# Mutating a nanobody against ribonuclease VapC

The binder covered a mostly helical surface of ribonuclease VapC from Pleomorphomonadaceae, where hydrophobic side chains lay among charged ones and short loops bordered the helices.

Target sequence: MIAIDTNVLLRLMVGDEADQARRAKAVVDDALGASSEVVISPIVLAEFVWTLRRSYKLSPRDVAAHLERLLTVPSIRIVDRDVVVTAVADYRRGPADFSDYLIAAYAEREGAHSVFSFDADAVKSGRFHAVP

Starting nanobody: QVQLQESGGGLVQAGGSLRLSCAASEHDIFVNAVGWFRQAPGKEREFVAAIVLIDGSTYYADSVKGRFTISRDNAKRTQYLQMSSLKPEDTAVYYCAARNLLKGLDDPEKYNYWGQGTQVTVSS

A model of the two together, with the target as the first chain:
């Protein structure tokens, strides 16, 4: 079992650094060849989304498709998978950032009755209340 | 490392049909789209078609829309290009390609893996 960080995931997905992309793929392929798992945490996914949106200018729809693809792979273990599945589904349909939907999904799992934000897009999502 | 191999090229008369196939040597969990490009002598490599693996969405160059159909068999790791109503202008080397990122599907410089190409020749 191995885990990867955000930069390793980005090299695999973008491939704009040919040497690093090749080395990242070799690490992952070795783990998969050993019938092992690759662990990705929600923190890595949040950073990954932020980078794809800001640095690579992907649309929210295309980013959601990438996240959905990662969730379908049996050998990829997503930490707190139930939270991530909920957040990805909401992110595909809503106006807020992916990290906002992670915050809301974690709050729901903990049984929070309300989640507050100063961010107008988070409030528009229907998952957050405006701070009075 | 993923290797792509095309087949099905050849000589065909104008108005005819051909079906190209492209098989991947292994599964790559980070590939999210596959496509076809073509290059005629003295010209730049141009986009033909792409398909997104997760939802099956398809994209076509205007020059082939309505005549070519891309499809994918994920279990076989094989993509197909069905070409109909072929014209002499369709004569080119056809390349299959695979892409990780779902941006710039029509940009050959953004594709991560390439086949060696298969010749399609459409005679008058």
């Amino acid at each position: 079992m191995i885990a990867i960080d955000t930069n390793v995931l980005l090299r695999l997905m973008v491939g704009d650094e040919a040497d690093q992309a090749r080395r990242a793929k070799a690490v992952v392929d070795d783990a998969l060849g050993a019938s092992s798992e690759v662990v990705i945490s929600p923190i890595v996914l949040a950073e990954f989304v932020w980078t794809l949106r800001r640095s690579y200018k992907l649309s929210p729809r295309d980013v959601a498709a990438h996240l959905e693809r990662l969730l379908t792979v049996p050998s990829i273990r997503i930490v707190d998978r139930d939270v991530v599945v909920t957040a990805v589904a909401d992110y595909r349909r809503g106006p807020a950032d992916f990290s906002d939907y992670l915050i809301a999904a974690y709050a729901e799992r903990e049984g929070a009755h309300s989640v507050f934000s100063f961010d107008a897009d988070a409030v528009k999502s229907g998952r957050f209340h405006a701070v009075p | 490392q993923v290797q792509l191999q095309e087949s099905g090229g050849g000589l065909v008369q104008a108005g005819g049909s051909l079906r190209l196939s492209c098989a991947a040597s292994e599964h790559d969990i980070f590939v999210n789209a596959v496509g076809w490009f073509r290059q005629a002598p003295g010209k730049e490599r141009e986009f033909v078609a792409a398909i997104v693996l997760i939802d099956g969405s398809t994209y076509y160059a205007d020059s082939v829309k309505g005549r070519f159909t891309i499809s994918r068999d994920n279990a076989k790791r094989t993509q197909y290009l069905q070409m109909s109503s072929l014209k002499p202008e369709d004569t080119a080397v056809y390349y299959c390609a695979a892409r990780n990122l779902l941006k710039g599907l029509d940009d050959p410089e953004k594709y991560n893996y390439w086949g060696q190409g298969t010749q399609v020749t459409v005679s008058s």

Residues were numbered sequentially along each chain, without an antibody numbering scheme. Nothing was measured: all structures and binding effects were computational predictions. A script chose the mutations and applied each set to the working design, the best one so far.

## 1. N32→F, L102→G

Once N32→F and L102→G were introduced, predicted binding weakened sharply, and no reliable pose emerged. Binder N32 (CDR1) had hydrogen-bonded to target H66 through its side chain, and binder L102 (CDR3) through its backbone. Phenylalanine lacks the amide, and glycine offered nothing to replace leucine's packing against target D62 and H66.

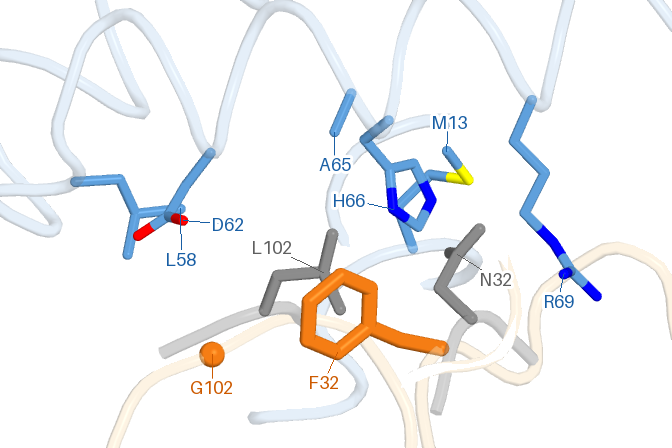
N32→F and L102→G near target D62, H66 and R69, with old side chains gray, new ones orange and target residues blue. Here and below, any dashes link polar atoms that lie close in one sampled model; the discussion ignores those that don't recur across predictions.

## 2. I29→W, L53→W

Note: I29→W with L53→W was expected to strengthen the complex. In CDR1, W29 kept isoleucine's contact with target V73, traded I76 for P74 and added a backbone hydrogen bond to R69. In CDR2, W53 lay against target R69, whereas leucine had made no lasting contact. Broad aromatic rings suit both proline and arginine, so either mutation may have helped. This became the working design.

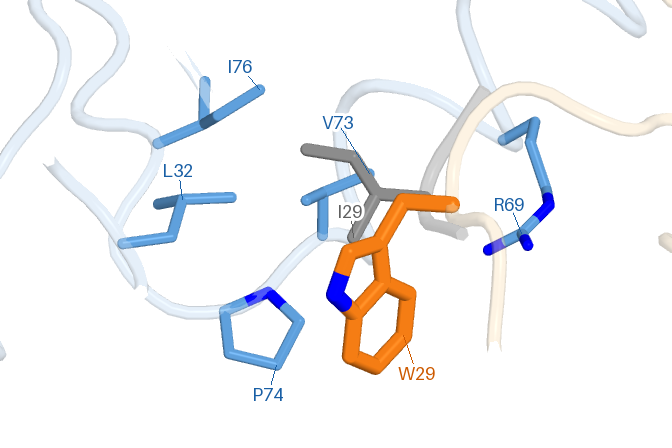
I29→W beside target R69, V73, P74 and I76.

## 3. F30→L, L101→Y

With F30→L and L101→Y applied, modelled binding was greatly reduced, and the binder could not be placed reliably. Binder F30 had covered target L12, M13, V28 and I76, while binder L101 had met V14, L58 and H66. Leucine may have underfilled the first patch, or tyrosine crowded the second.

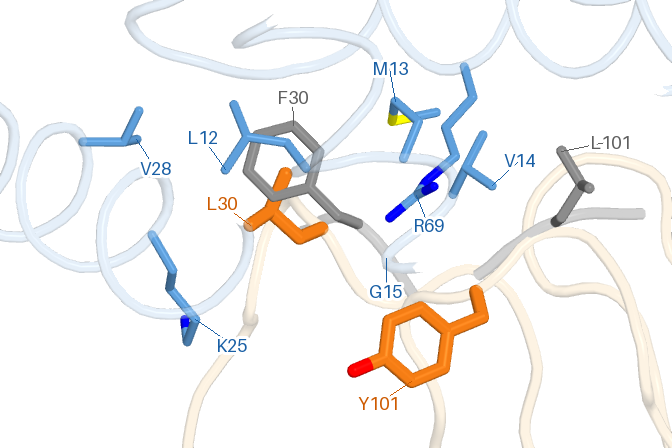
F30→L and L101→Y near target L12, M13, V14 and V28.

## 4. F30→W, I54→V

The mutant carrying F30→W and I54→V was predicted to bind more strongly than the working design, and replaced it. W30 retained phenylalanine's contacts, reached target K25 and L70, and hydrogen-bonded to D29, as an indole NH can. V54 in CDR2 met target A65 and E68 just as isoleucine had, and binder N100 gained contact with V14. Tryptophan was the more visible change, but was not tested alone.

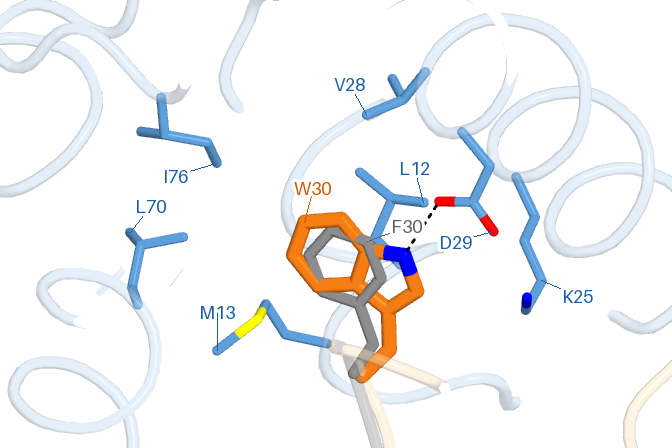
F30→W among target L12, M13, K25, D29 and L70.

## 5. W30→F, N100→F, L102→S

The predicted interaction suffered badly with W30→F, N100→F and L102→S, leaving no credible pose. Phenylalanine had worked at binder position 30 before, which cast suspicion on CDR3. There, F100 could not reproduce asparagine's hydrogen bond to the target L12 backbone, and S102 offered little packing surface.

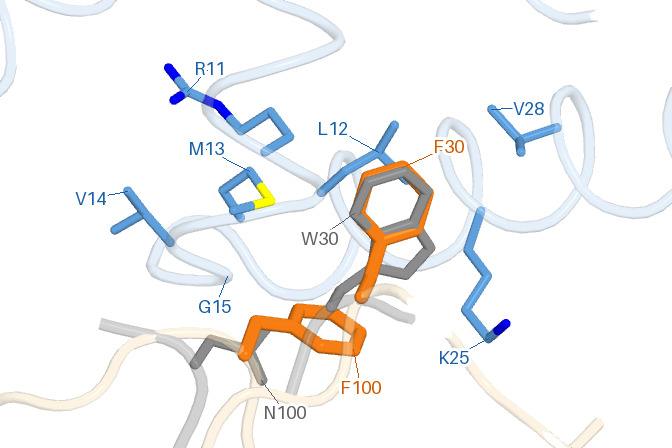
W30→F and N100→F near target L12, M13 and V14.

## 6. D28→F, Y59→F, L102→F

Once D28→F, Y59→F and L102→F were introduced, computed binding fell steeply and the pose became uncertain. Binder D28 had formed a salt bridge with target K25, which phenylalanine cannot do. A rigid ring at 102 may also have fitted poorly against target D62 and H66. Binder Y59 had made no stable contact.

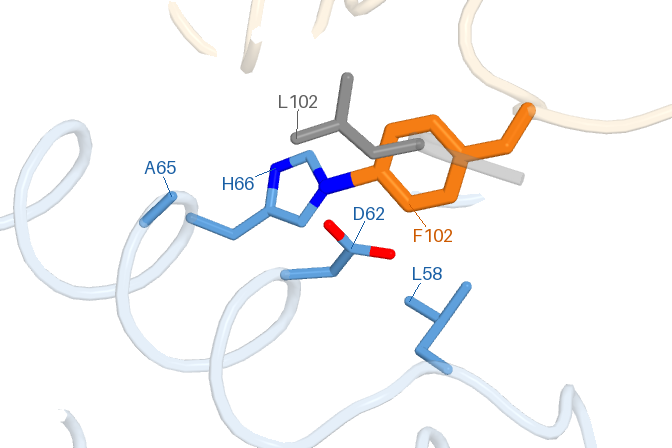
L102→F beside target D62, A65 and H66.

## 7. W29→L, D55→S

Note: W29→L with D55→S was expected to weaken the complex severely, and no dependable pose was found. Binder W29 had rested on target V73 and P74, while binder D55 had only grazed R92. Since the similarly sized isoleucine had supported a pose at 29, lost bulk alone seemed an incomplete explanation.

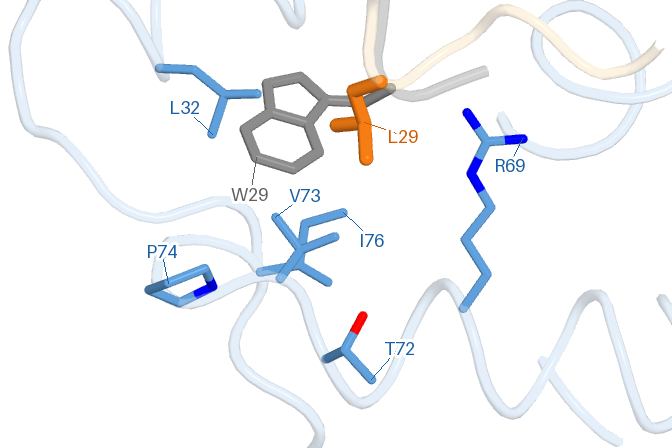
W29→L near target V73, P74 and I76.

## 8. W29→I, W53→E, K103→D

With W29→I, W53→E and K103→D applied, predicted binding was reduced. I29 exchanged target P74 for I76, and E53 scarcely reached target R69 despite their opposite charges. In CDR3, the shorter D103 kept contact with target L58 but lost lysine's packing and hydrogen bond at K57. Binder W30 also slipped off K25 and V28. Contacts gained elsewhere, including a hydrogen bond from binder N32 to R69, apparently did not compensate.

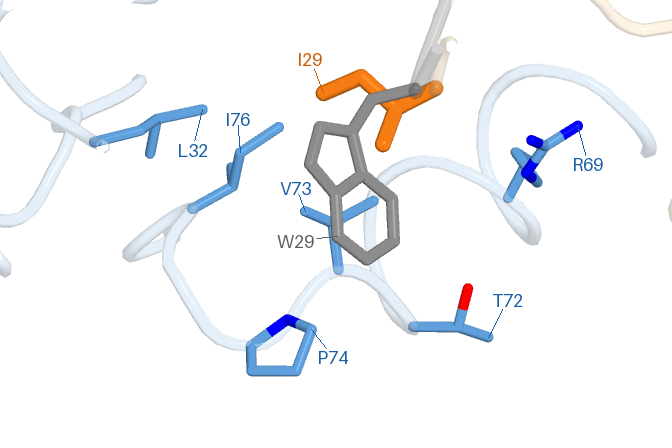
W29→I near target R69, V73, P74 and I76.

## 9. W30→F, W53→I

For W30→F with W53→I, predicted binding was about on par with the working design, which was retained. F30 held only target L12 and M13, and I53 just brushed R69. New packing of binder V54 on target R69 and binder L102 on A65 may have offset this. Neither tryptophan appeared indispensable.

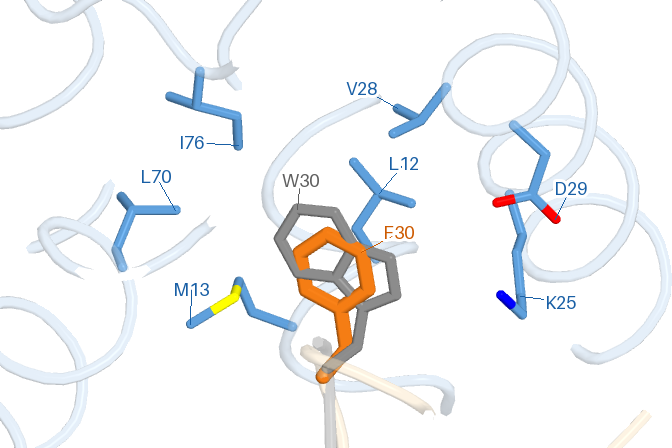
W30→F among target L12, M13, V28 and D29.

## 10. L102→K, N112→H

The modelled interaction suffered heavily with L102→K and N112→H, and no pose could be trusted. Lysine might have paired with target D62, but it replaced the branched hydrophobic group that had lain against H66. The hydrogen bond from binder N112 in CDR3 to the target G15 backbone was also at stake.

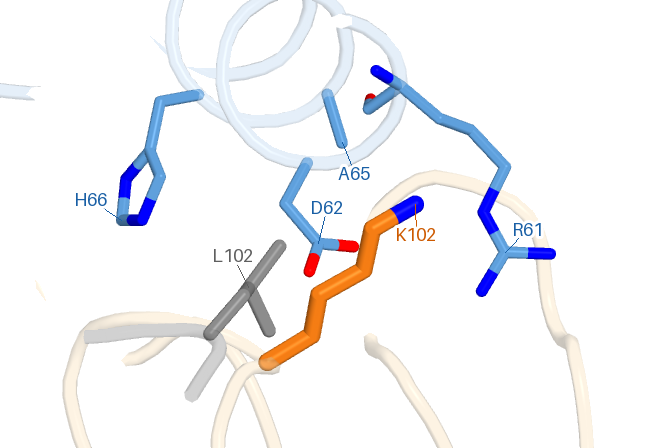
L102→K, laid onto the earlier design's pose, near target D62 and H66.

## 11. V31→W, N32→L, V54→F

Once V31→W, N32→L and V54→F were introduced, predicted binding weakened greatly, with no settled pose. Leucine resembles asparagine in size but could not supply its hydrogen bond to target H66. The rings may also have crowded that helix, where binder V31 had made a backbone hydrogen bond to R69 and binder V54 had met A65 and E68.

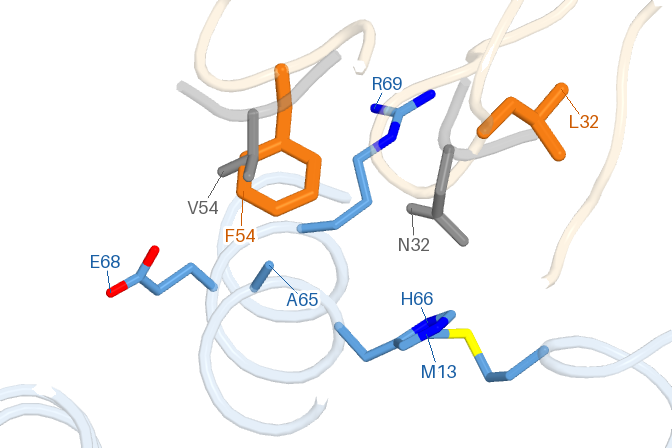
V54→F and N32→L, laid onto the earlier design's pose, near target A65, H66, E68 and R69.

## 12. V31→I, Y59→E, R99→K

Note: V31→I, Y59→E and R99→K together were expected to strengthen the complex, giving a new working design. The contacts did not explain the gain. Binder positions 59 and 99 had no lasting target contact before or after, and both 28 and 31 lost backbone hydrogen bonds to target R69.

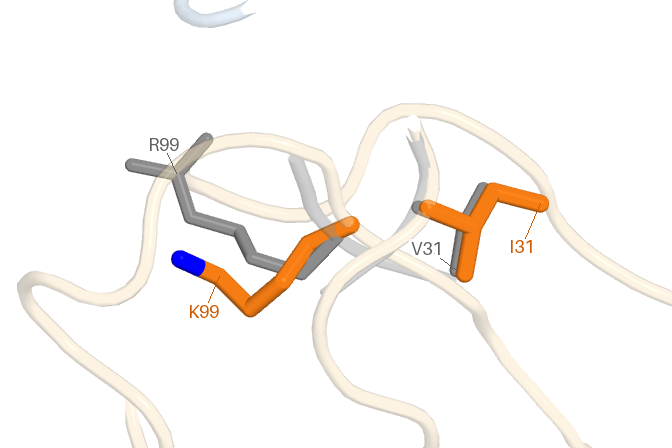
V31→I and R99→K, with no target residue close enough to be drawn.

## 13. W53→Y, L101→V

With W53→Y and L101→V applied, computed binding was much reduced. Y53 still lay on target R69, and V101 still met V14 and L58. Binder N100 gained a hydrogen bond to the target M13 backbone, while binder W30 lost V28 and its bond to D29. These modest shifts did not account for so large a drop.

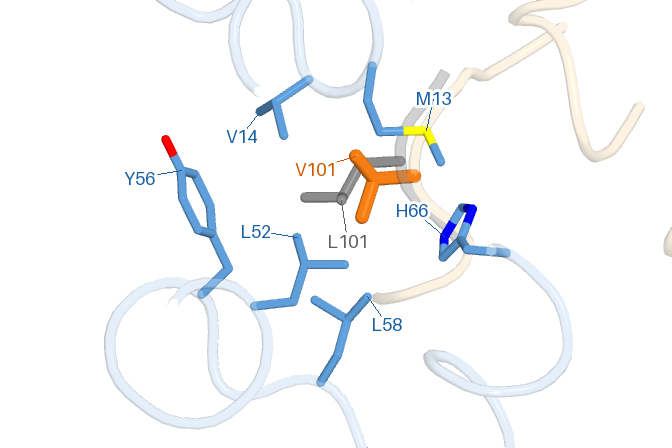
L101→V near target V14, L58 and H66.

## 14. V54→L, N100→L, L101→P

The mutant combining V54→L, N100→L and L101→P was predicted to bind far more weakly than the working design and had no convincing pose. L100 removed the amide that had bonded to the target L12 backbone, and proline may have distorted CDR3 beside V14 and L58. L54 added bulk where valine had already met target A65, E68 and R69.

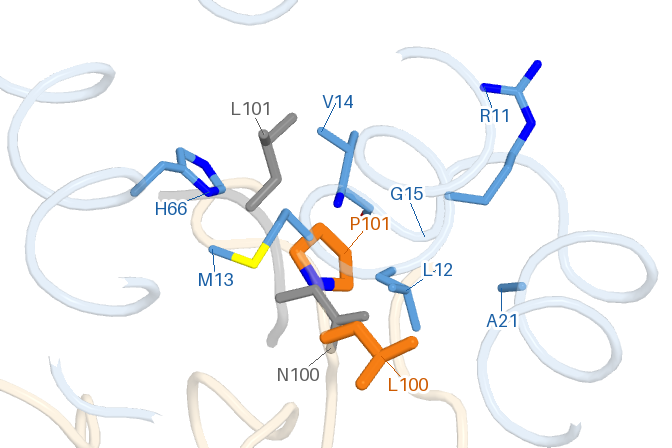
N100→L and L101→P near target L12, M13 and V14.

## 15. S57→L, L101→V

The predicted interaction suffered with S57→L and L101→V. In CDR2, L57 packed against target R61, which serine had only skimmed, but binder D55 came near the like-charged target E68. Although V101 kept its partners and binder K103 gained a bond to the Y56 backbone, N100 lost its bond to target L12. Binder W30 again lost V28 and D29, hinting that the shorter side chain at 101 shifted the binder's seating.

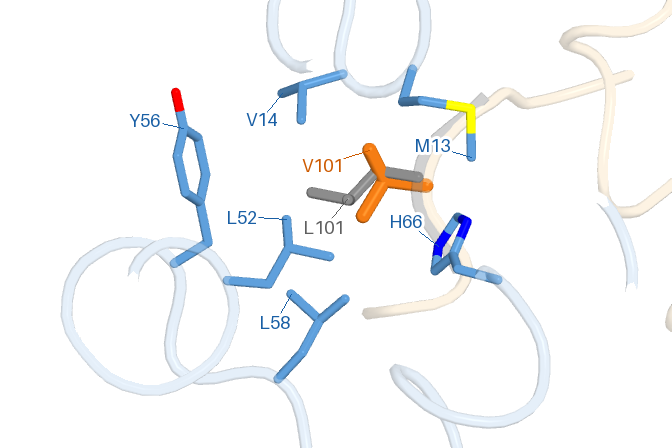
L101→V beside target V14, Y56 and L58.

## 16. N32→K, Y113→K

Once N32→K and Y113→K were introduced, modelled binding weakened drastically, and no reliable pose remained. Binder N32 had nestled against target H66, and Y113 in CDR3 had lightly touched target K25. The lysines may have been repelled by target R69 and K25, respectively.

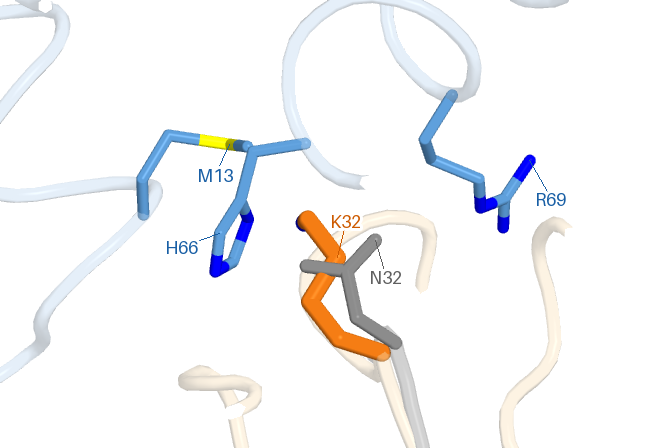
N32→K, laid onto the earlier design's pose, near target M13, H66 and R69.

## The final design and the target's preferences

Mutant 12 was the best overall, with a confidently modelled interface and far better predicted binding than the start. It carried I29→W, F30→W, V31→I, L53→W, I54→V, Y59→E and R99→K.

Final nanobody: QVQLQESGGGLVQAGGSLRLSCAASEHDWWINAVGWFRQAPGKEREFVAAIVWVDGSTEYADSVKGRFTISRDNAKRTQYLQMSSLKPEDTAVYYCAAKNLLKGLDDPEKYNYWGQGTQVTVSS

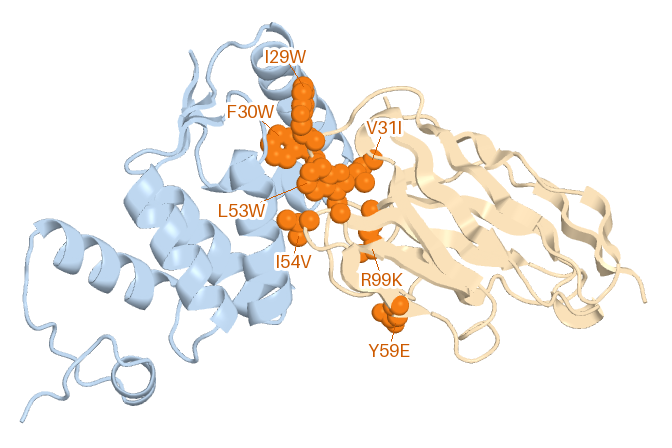
The final complex, with the target pale blue, the binder pale orange and side chains that differ from the start as orange spheres.

The predictions favored large hydrophobic side chains in CDR1: tryptophan at 29 against target V73 and P74, and an aromatic at 30 over L12 and M13. In CDR2, they favored W53 and a compact V54 along the helix bearing target R69, although isoleucine at 53 was tolerated alongside F30. Binder D28 and D55 supplied negative charges opposite target K25 and R61.

The predictions also favored keeping N32 against target H66 and leaving the CDR3 core intact: N100 bonded to the L12 backbone, L101 on V14 and L58, L102 on D62 and H66, and K103 bonded to the K57 backbone. They argued against greasy replacements for either asparagine, lysine at 32, resizing either leucine, and acidic residues at 53 and 103. Because every mutant combined several mutations, these preferences remained inferences.